Side-chain replacements in a minibinder against a Chloroflexota DUF7662 domain

The target is a DUF7662 domain-containing protein from a Chloroflexota bacterium, and the sequence used may represent one domain of it.

Target sequence: MPKYEPLREFLSGLPKGQKQVTLGFRRLEELLGDPLPPSALEYEQWWRGGRVKRGRIDANWQDQVQQRAWEEAGWTIDELDLLLKAVTFRRK

Starting binder, a helical minibinder of 92 residues: MSREERVIELVIDLLQQGKTPSEIQKIVRKKGVSDKLFPYTFYAIVNGEPPPINFLLSQKGNRKELEKEAEALAKKVAKVAAKKAAKAAAKQ

Structure prediction before any mutation:
């Protein structure tokens, strides 16, 4: 998916000695050239995978293209804070 | 440069070095940034925008004053970021 390719390229380009990187969501949107979808701001499962079924919400974010972008670059989610609008990636 | 601006600059530098939010919090605690203030300041730095005032509502009751403080912080972050960018450009 081209939308998340800039993130994959960014993570792949970090020096091999750098094990972690933190991005604010605004900075991430600048890197992508597009807004994050509302679900990225609302659900940890959009980032980490999983299903949300609560009240009228029934969503499944298993194996999503954004998740594959950082996984294929060799990175995973370390810290995520939806209130701070920040994500920390960790090199596998 | 004010004390607050020096803290902002330090946080930006530490982010560029790949420090995690938790590592940065410990460092700036020694500079007088309380654990309750850190999320507020950190948000402005990583997102480049005024932080939500609800980070501080439980500590302060004046909504209008908190909004002015959030805007002022975002302006200080932009000032520090612009200064750092100008220094980097001058080294070309």
């Amino acid at each position: 998916m081209p939308k998340y390719e800039p993130l994959r390229e960014f993570l792949s380009g970090l020096p091999k000695g750098q094990k972690q990187v933190t991005l604010g969501f605004r900075r991430l949107e600048e890197l992508l050239g597009d807004p994050l979808p509302p679900s990225a701001l609302e659900y940890e499962q959009w980032w980490r995978g999983g299903r949300v079924k609560r009240g009228r919400i029934d969503a499944n974010w298993q194996d999503q293209v954004q998740q594959r972008a950082w996984e294929e670059a060799g990175w995973t989610i370390d810290e995520l804070d939806l209130l701070l609008k920040a994500v920390t990636f960790r090199r596998k | 440069m004010s004390r607050e601006e020096r803290v902002i600059e330090l946080v930006i530098d530490l982010l560029q070095q790949g420090k995690t939010p938790s590592e940065i919090q410990k460092i700036v605690r020694k500079k007088g940034v309380s654990d309750k203030l850190f999320p507020y300041t950190f948000y402005a730095i990583v997102n480049g925008e005024p932080p939500p005032i609800n980070f501080l509502l439980s500590q302060k009751g004046n909504r209008k004053e908190l909004e002015k403080e959030a805007e002022a912080l975002a302006k200080k972050v932009a000032k520090v970021a612009a200064k750092k960018a100008a220094k980097a450009a001058a080294k070309q």

The site on the target comprises the strand residues Gln20, Val21, Thr22, Gly24, Glu79, Asp81, Lys85, Ala86 and Thr88, the helical residues Phe25, Arg26 and Arg27, and the loop residues Leu83 and Leu84. All structures are predicted, and every reported effect is computed from them rather than measured.

Each candidate carries one or more replacements in the binder and is compared with the template, meaning the best design so far. The starting binder is the first template.

1. With Pro21Lys in place, the target is predicted to be engaged about as well as by the template. Pro21, in the binder's second helix, rests against target Thr22. The longer lysine reaches target Leu84 and Asp81 instead and forms a salt bridge with the aspartate. An exposed ion pair competes with water and often yields little, so the exchange of contacts may simply balance. The template is unchanged.

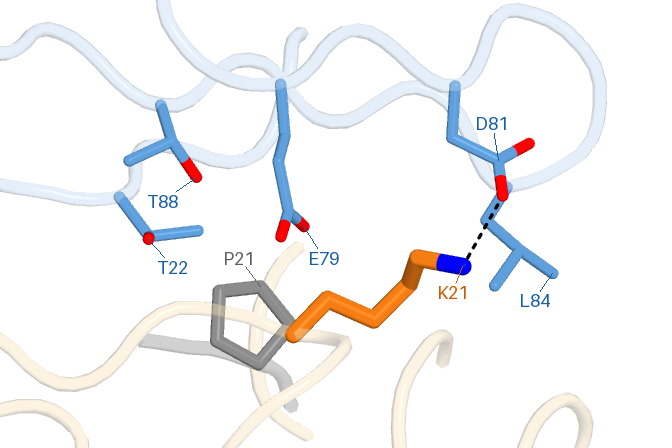
Pro21Lys near target Thr22, Asp81 and Leu84, with the old side chain in gray, the new one in orange and target residues in blue. Throughout, dashed lines are the polar contacts of just the one model drawn; the description keeps to bonds found in a majority of the models.

2. When Phe42Val, Tyr43Asp and Val46His are set against the template, the predicted advantage lies heavily with the template. All three positions are in the binder's third helix, where Phe42 and Tyr43 cover target Leu84, Tyr43 also meets Lys85, and Val46 lies over Gly24. The candidate has no reliable pose. Removing two aromatic rings and adding polar groups probably spoils a hydrophobic patch, although the loss cannot be assigned to one replacement.

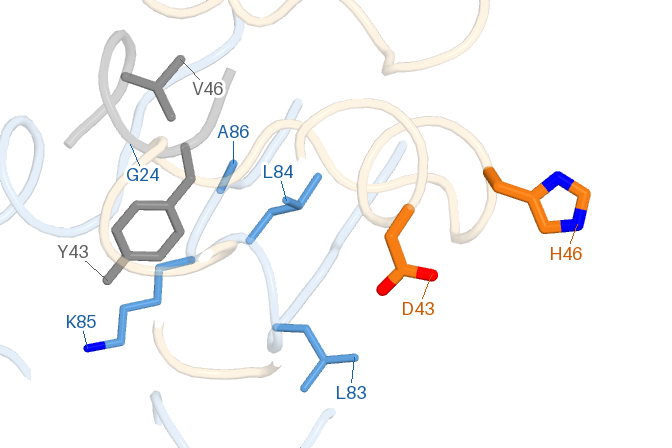
Tyr43Asp and Val46His, overlaid on the template's pose, with target Gly24, Leu84 and Lys85.

3. The next candidate carries Pro21Glu, Ile45Val and Asn47Arg, and the prediction is a large reduction in binding. In the template, Ile45 has no persistent target contact, whereas Asn47 hydrogen-bonds to the backbone of target Phe25, Arg26 and Leu84. No dependable complex emerges for the candidate. Arginine is probably too long to reproduce those bonds and brings positive charge toward target Arg26 and Lys85. Glutamate at position 21, near target Asp81, could also contribute.

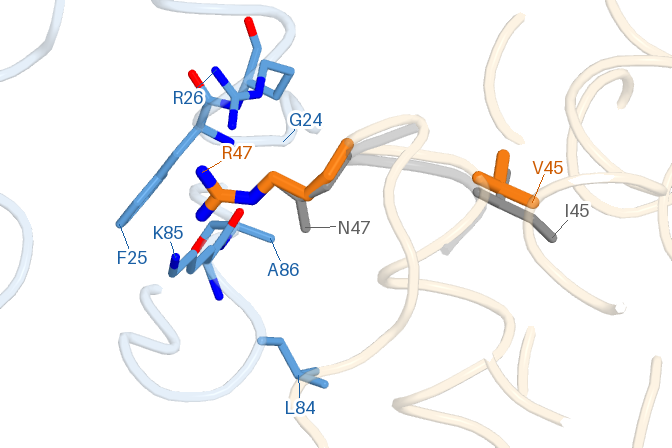
Asn47Arg and Ile45Val, overlaid on the template's pose, with target Phe25, Arg26 and Leu84.

4. Applied to this binder, Phe42Leu, Val46Ala and Val80Ala are together predicted to be detrimental to binding. Leu42 only grazes target Leu84, against which the phenylalanine fits closely. Ala46 shows a main-chain hydrogen bond with target Gly24 in place of the valine's packing, and position 80, in the fifth helix, is off the interface in both designs. Reduced nonpolar coverage at positions 42 and 46 is a plausible cause, and the candidate is set aside.

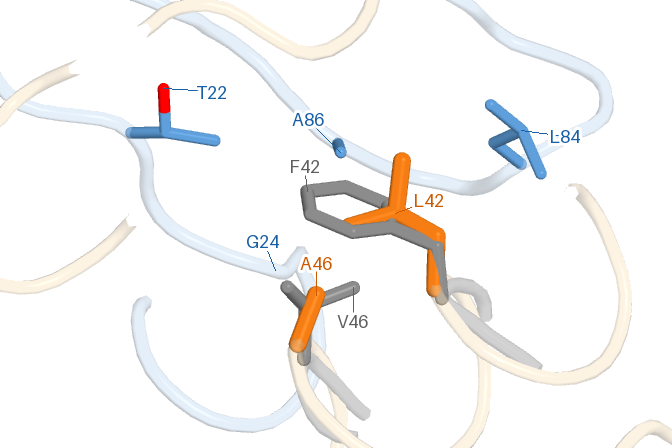
Val46Ala and Phe42Leu with target Thr22, Gly24, Leu84 and Ala86.

5. The candidate combining Gly18Leu, Gly48Gln and Glu49Ala is expected to bind more weakly than the template. Both loop glycines make only marginal target contact. Leu18 now lies against target Gln18 and Gln20, with a backbone hydrogen bond to the latter, and Gln48 meets target Arg27. Ala49 still touches target Arg26 but cannot keep the glutamate's salt bridge, and binder Leu15 loses its contact with target Thr22. These losses, or strain from replacing loop glycines, may outweigh the added contacts.

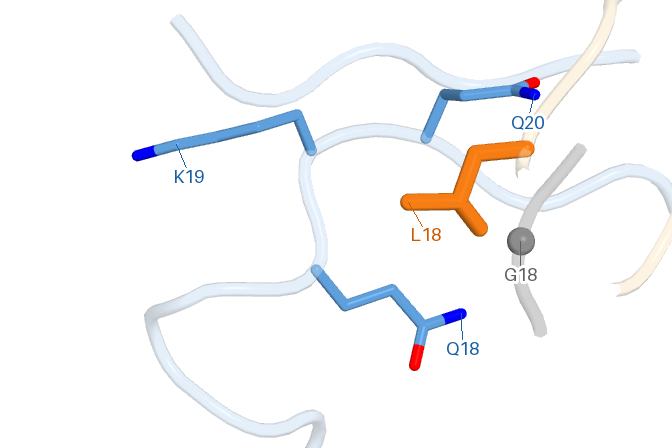
Gly18Leu with target Gln18, Lys19 and Gln20.

6. With Phe42His, Gly48Ala and Glu49Lys in place, the target is predicted to be engaged far less well than by the template. The placement of the binder becomes uncertain, so new contacts cannot be described. Histidine offers target Leu84 a smaller, more polar ring, and lysine puts a like charge where Glu49 pairs with target Arg26. Either could be damaging, as could the loss of flexibility at Gly48.

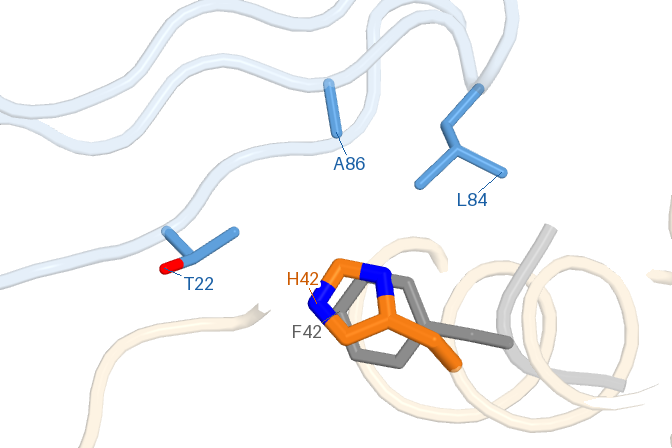
Phe42His with target Thr22, Leu84 and Ala86.

7. Lys19Leu against the template is a predicted tie. This residue lies in the loop between the binder's first two helices, and lysine and leucine alike only brush target Thr22. With so little contact, the choice between a charged and a nonpolar side chain appears to matter little. Lys19 is retained.

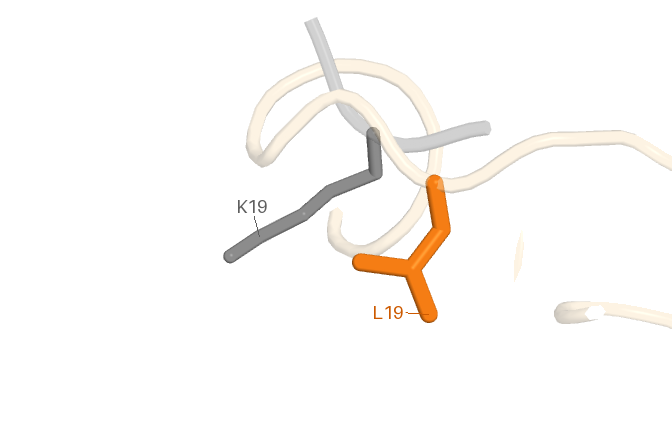
Lys19Leu, with no target residue near enough to be drawn.

8. For Tyr43Leu, Asn47Asp and Phe55Leu together, the prediction is sharply reduced binding. In the template, Tyr43 and the fourth-helix residue Phe55 both contact target Leu84, with Phe55 also covering Leu83. The candidate yields no trustworthy pose. Aspartate matches asparagine in size but lacks the amide NH2 that can donate hydrogen bonds to backbone carbonyls. That is a likely liability, though it cannot be separated from the loss of the two rings.

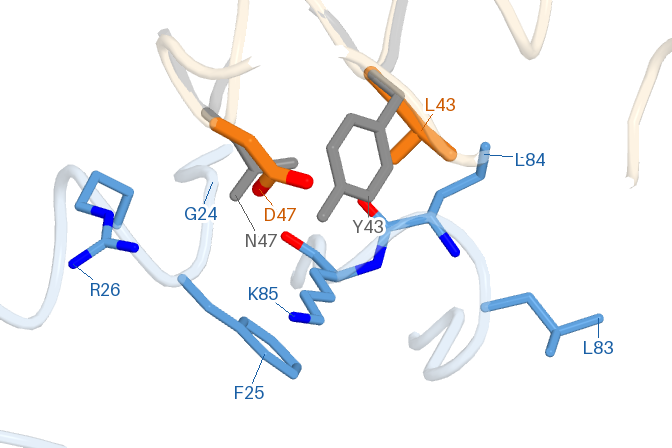
Asn47Asp and Tyr43Leu, overlaid on the template's pose, with target Phe25, Arg26, Leu84 and Lys85.

9. Applied to the template, Pro39Tyr is predicted to be roughly neutral for binding. Pro39, in the third helix, sits against target Leu84, and the tyrosine extends that contact to Leu83. An aromatic ring suits these leucines chemically, yet the extra coverage brings no evident benefit. The replacement is not carried forward.

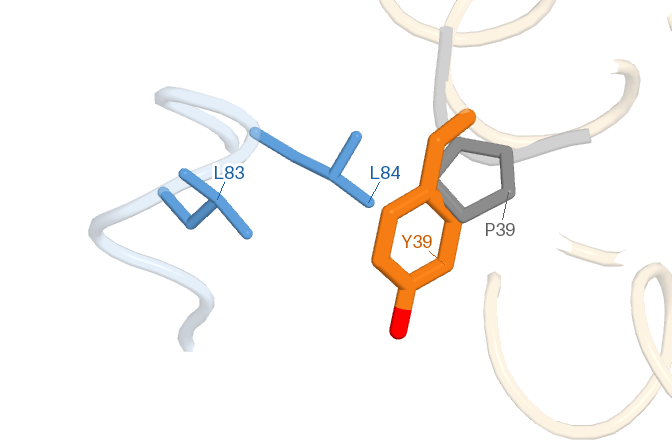
Pro39Tyr with target Leu83 and Leu84.

10. The Asn47Pro candidate is expected to bind much more weakly than the template. This single replacement is enough to leave the complex without a well-defined pose. Proline has no polar side chain to offer the backbone of target Phe25, Arg26 and Leu84. It also lacks a backbone NH and may distort the end of the binder's third helix.

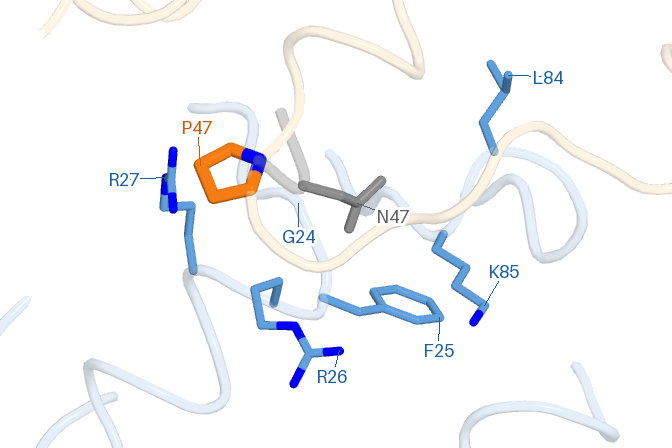
Asn47Pro, overlaid on the template's pose, with target Phe25, Arg26 and Leu84.

11. With Leu15Glu in place, predicted engagement of the target falls far below that of the template. Leu15, in the first helix, leans on target Thr22, and the glutamate candidate cannot be placed reliably. Partly burying a carboxylate against this uncharged strand residue is probably costly. The leucine may also help hold the binder's own helices together.

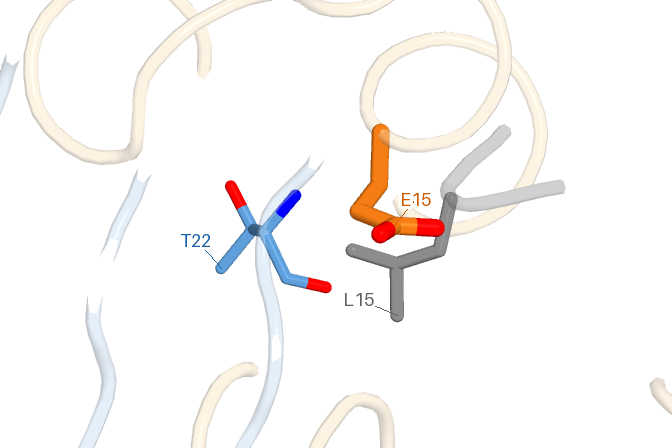
Leu15Glu with target Thr22.

12. Between Asn47His and the template, the predicted advantage goes to the template by a wide margin. Again no settled pose is obtained. Histidine can both donate and accept hydrogen bonds, but its ring is bulkier than an amide and presents its polar atoms at different positions. Polarity alone therefore seems insufficient for the target backbone around Phe25, Arg26 and Leu84.

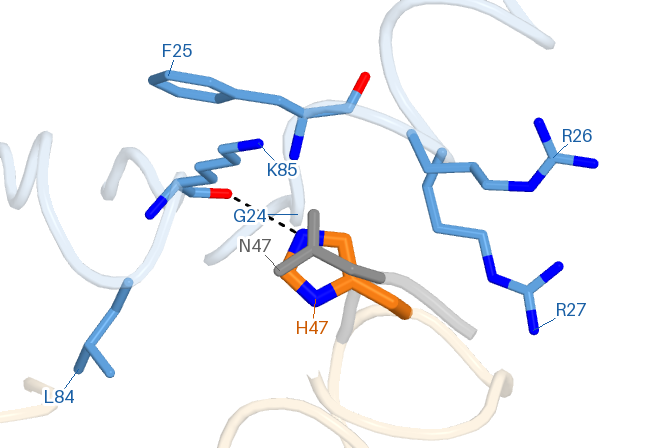
Asn47His with target Phe25, Arg26, Leu84 and Lys85.

13. The next candidate combines Gly18His, Pro21Tyr and Asn47Trp, and is predicted to lose much of its binding. Larger rings replace the residues facing target Gln20, Thr22 and the backbone around Arg26, and the resulting pose is too uncertain to interpret. Given the single replacements at position 47, tryptophan there could account for the result, but the other two changes are not tested separately.

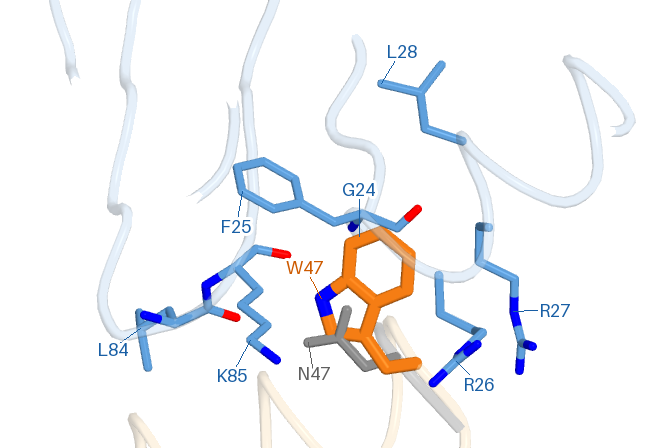
Asn47Trp, overlaid on the template's pose, with target Phe25, Arg26, Leu84 and Lys85.

14. Applied to this binder, Pro39Ser is predicted to be beneficial for binding. Serine makes only faint contact with target Leu84, less than either proline or tyrosine, so direct contacts do not explain the gain. Serine may let the third helix settle differently: in this model, binder Thr20 hydrogen-bonds to target Glu79, whereas in the starting design it lies against Gln20. The candidate becomes the template.

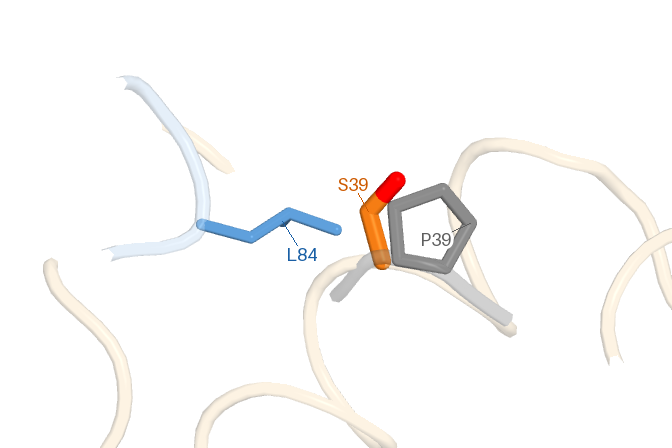
Pro39Ser with target Leu84.

15. The candidate with Thr20Ser, Phe55Val and Ser58Lys is expected to bind more strongly than the new template. Ser20 keeps the hydroxyl hydrogen bond to target Glu79 without the threonine's packing. Val55 gives up the phenylalanine's contact with target Leu84 and just reaches Leu83, while position 58 has no consistent target contact before or after. Elsewhere, binder Pro21 gains contact with target Thr88, Phe42 with Thr22, and Leu56 with Leu83. The smaller side chains may allow the binder to seat better overall, but no single replacement can be credited. All three are carried forward.

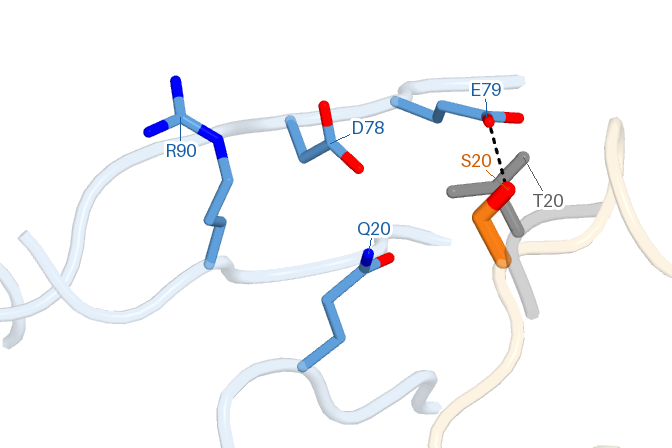
Thr20Ser with target Gln20, Asp78, Glu79 and Arg90.

16. With Pro21Val in place, the target is predicted to be engaged about as well as by the template. Valine trades the proline's contact with target Thr88 for glancing ones spread over Glu79, Asp81, Leu84, Ala86 and Thr88. The backbones of binder Gly18 and Lys19 gain hydrogen bonds to target Gln20 and Thr22, respectively, and Ser20 fits more closely against Glu79. In exchange, binder Phe42 leaves target Thr22, and target Gly24 loses a main-chain hydrogen bond with Val46 and contact with Asn47. Gains and losses appear to cancel, and the template stands.

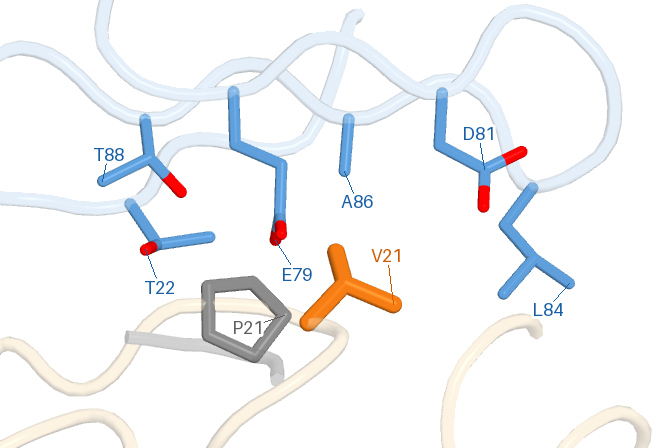
Pro21Val with target Glu79, Asp81, Leu84, Ala86 and Thr88.

17. When Pro21Val, Tyr40Phe and Asn54Ala are compared as a set with the template, the predicted advantage goes to the candidate. Val21 now rests against target Asp81, and the surrounding gains and losses match those of Pro21Val alone. Position 40 has no lasting target contact as either residue, while Ala54 comes lightly against target Leu83, which the asparagine does not. Since Pro21Val alone is neutral, the gain appears to need one or both of its partners. Both remove polar groups, which may ease packing, but the contacts give little explanation. This candidate becomes the template.

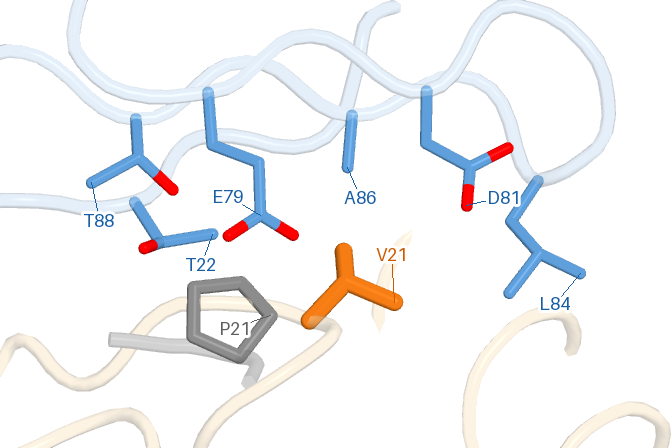
Pro21Val, in the triple replacement, with target Thr22, Asp81, Leu84 and Thr88.

18. For Asn47Leu, the prediction is reduced binding. Leucine preserves the hydrogen bond from the binder's backbone to target Arg26 and lies against target Arg26 and Lys85, but it cannot make the asparagine's side-chain bond to the backbone of target Leu84. Binder Tyr43 also loses contact with target Lys85, as does Val55 with Leu84. Similar size evidently permits a pose on this template, yet nonpolar contact does not seem to substitute for the amide. Asn47 is retained.

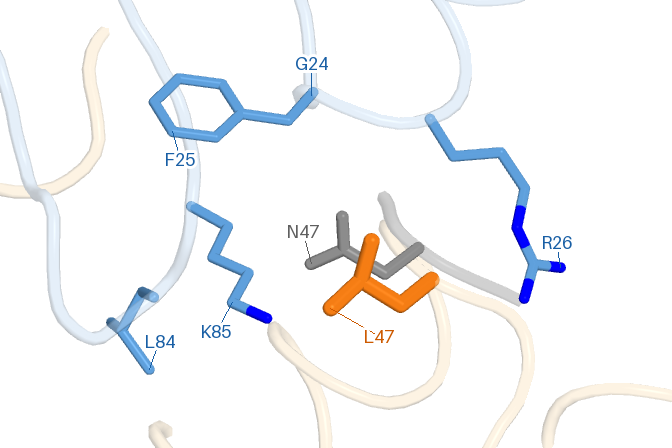
Asn47Leu with target Phe25, Arg26, Leu84 and Lys85.

The best design overall is candidate 17, which carries Thr20Ser, Pro21Val, Pro39Ser, Tyr40Phe, Asn54Ala, Phe55Val and Ser58Lys. It is predicted to bind far better than the starting binder, and its interface is modelled with confidence.

Final sequence: MSREERVIELVIDLLQQGKSVSEIQKIVRKKGVSDKLFSFTFYAIVNGEPPPIAVLLKQKGNRKELEKEAEALAKKVAKVAAKKAAKAAAKQ

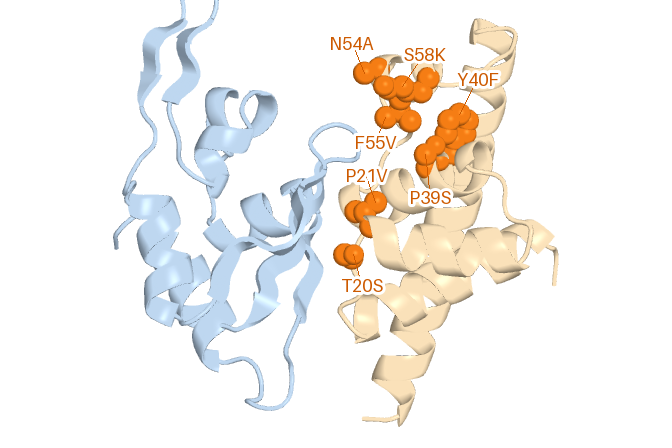
The final complex, with the target in pale blue, the binder in pale orange and side chains that differ from the start as orange spheres.

The predictions favor, above all, asparagine at binder position 47, where a compact amide can hydrogen-bond to the target backbone at Leu84. Proline, histidine and leucine each lower predicted binding alone, as do the combinations containing arginine, aspartate or tryptophan. They also favor a nonpolar surface around it: aromatic Phe42 and Tyr43 over target Leu84, Ala86 and Lys85, Val46 over Gly24, and Leu15 against Thr22. A negative charge at position 15 is best avoided. So are smaller or more polar residues at 42 and 43 and the removal of Glu49, although that evidence comes only from combined replacements.

Along the target's strands, the favored design uses hydrogen bonds: binder Ser20 and Ser22 to target Glu79, Glu23 to Gln20, and the backbones of Gly18 and Lys19 to Gln20 and Thr22. Position 19 tolerates leucine, and position 21 tolerates lysine or valine. Near target Leu83 and Leu84, the predictions favor a small serine at binder position 39 and accommodate Ala54 and Val55, with Val55 and Lys58 reaching Leu83 in the final model. Adding bulk at the edge of this patch merely to enlarge the contact brings no predicted benefit.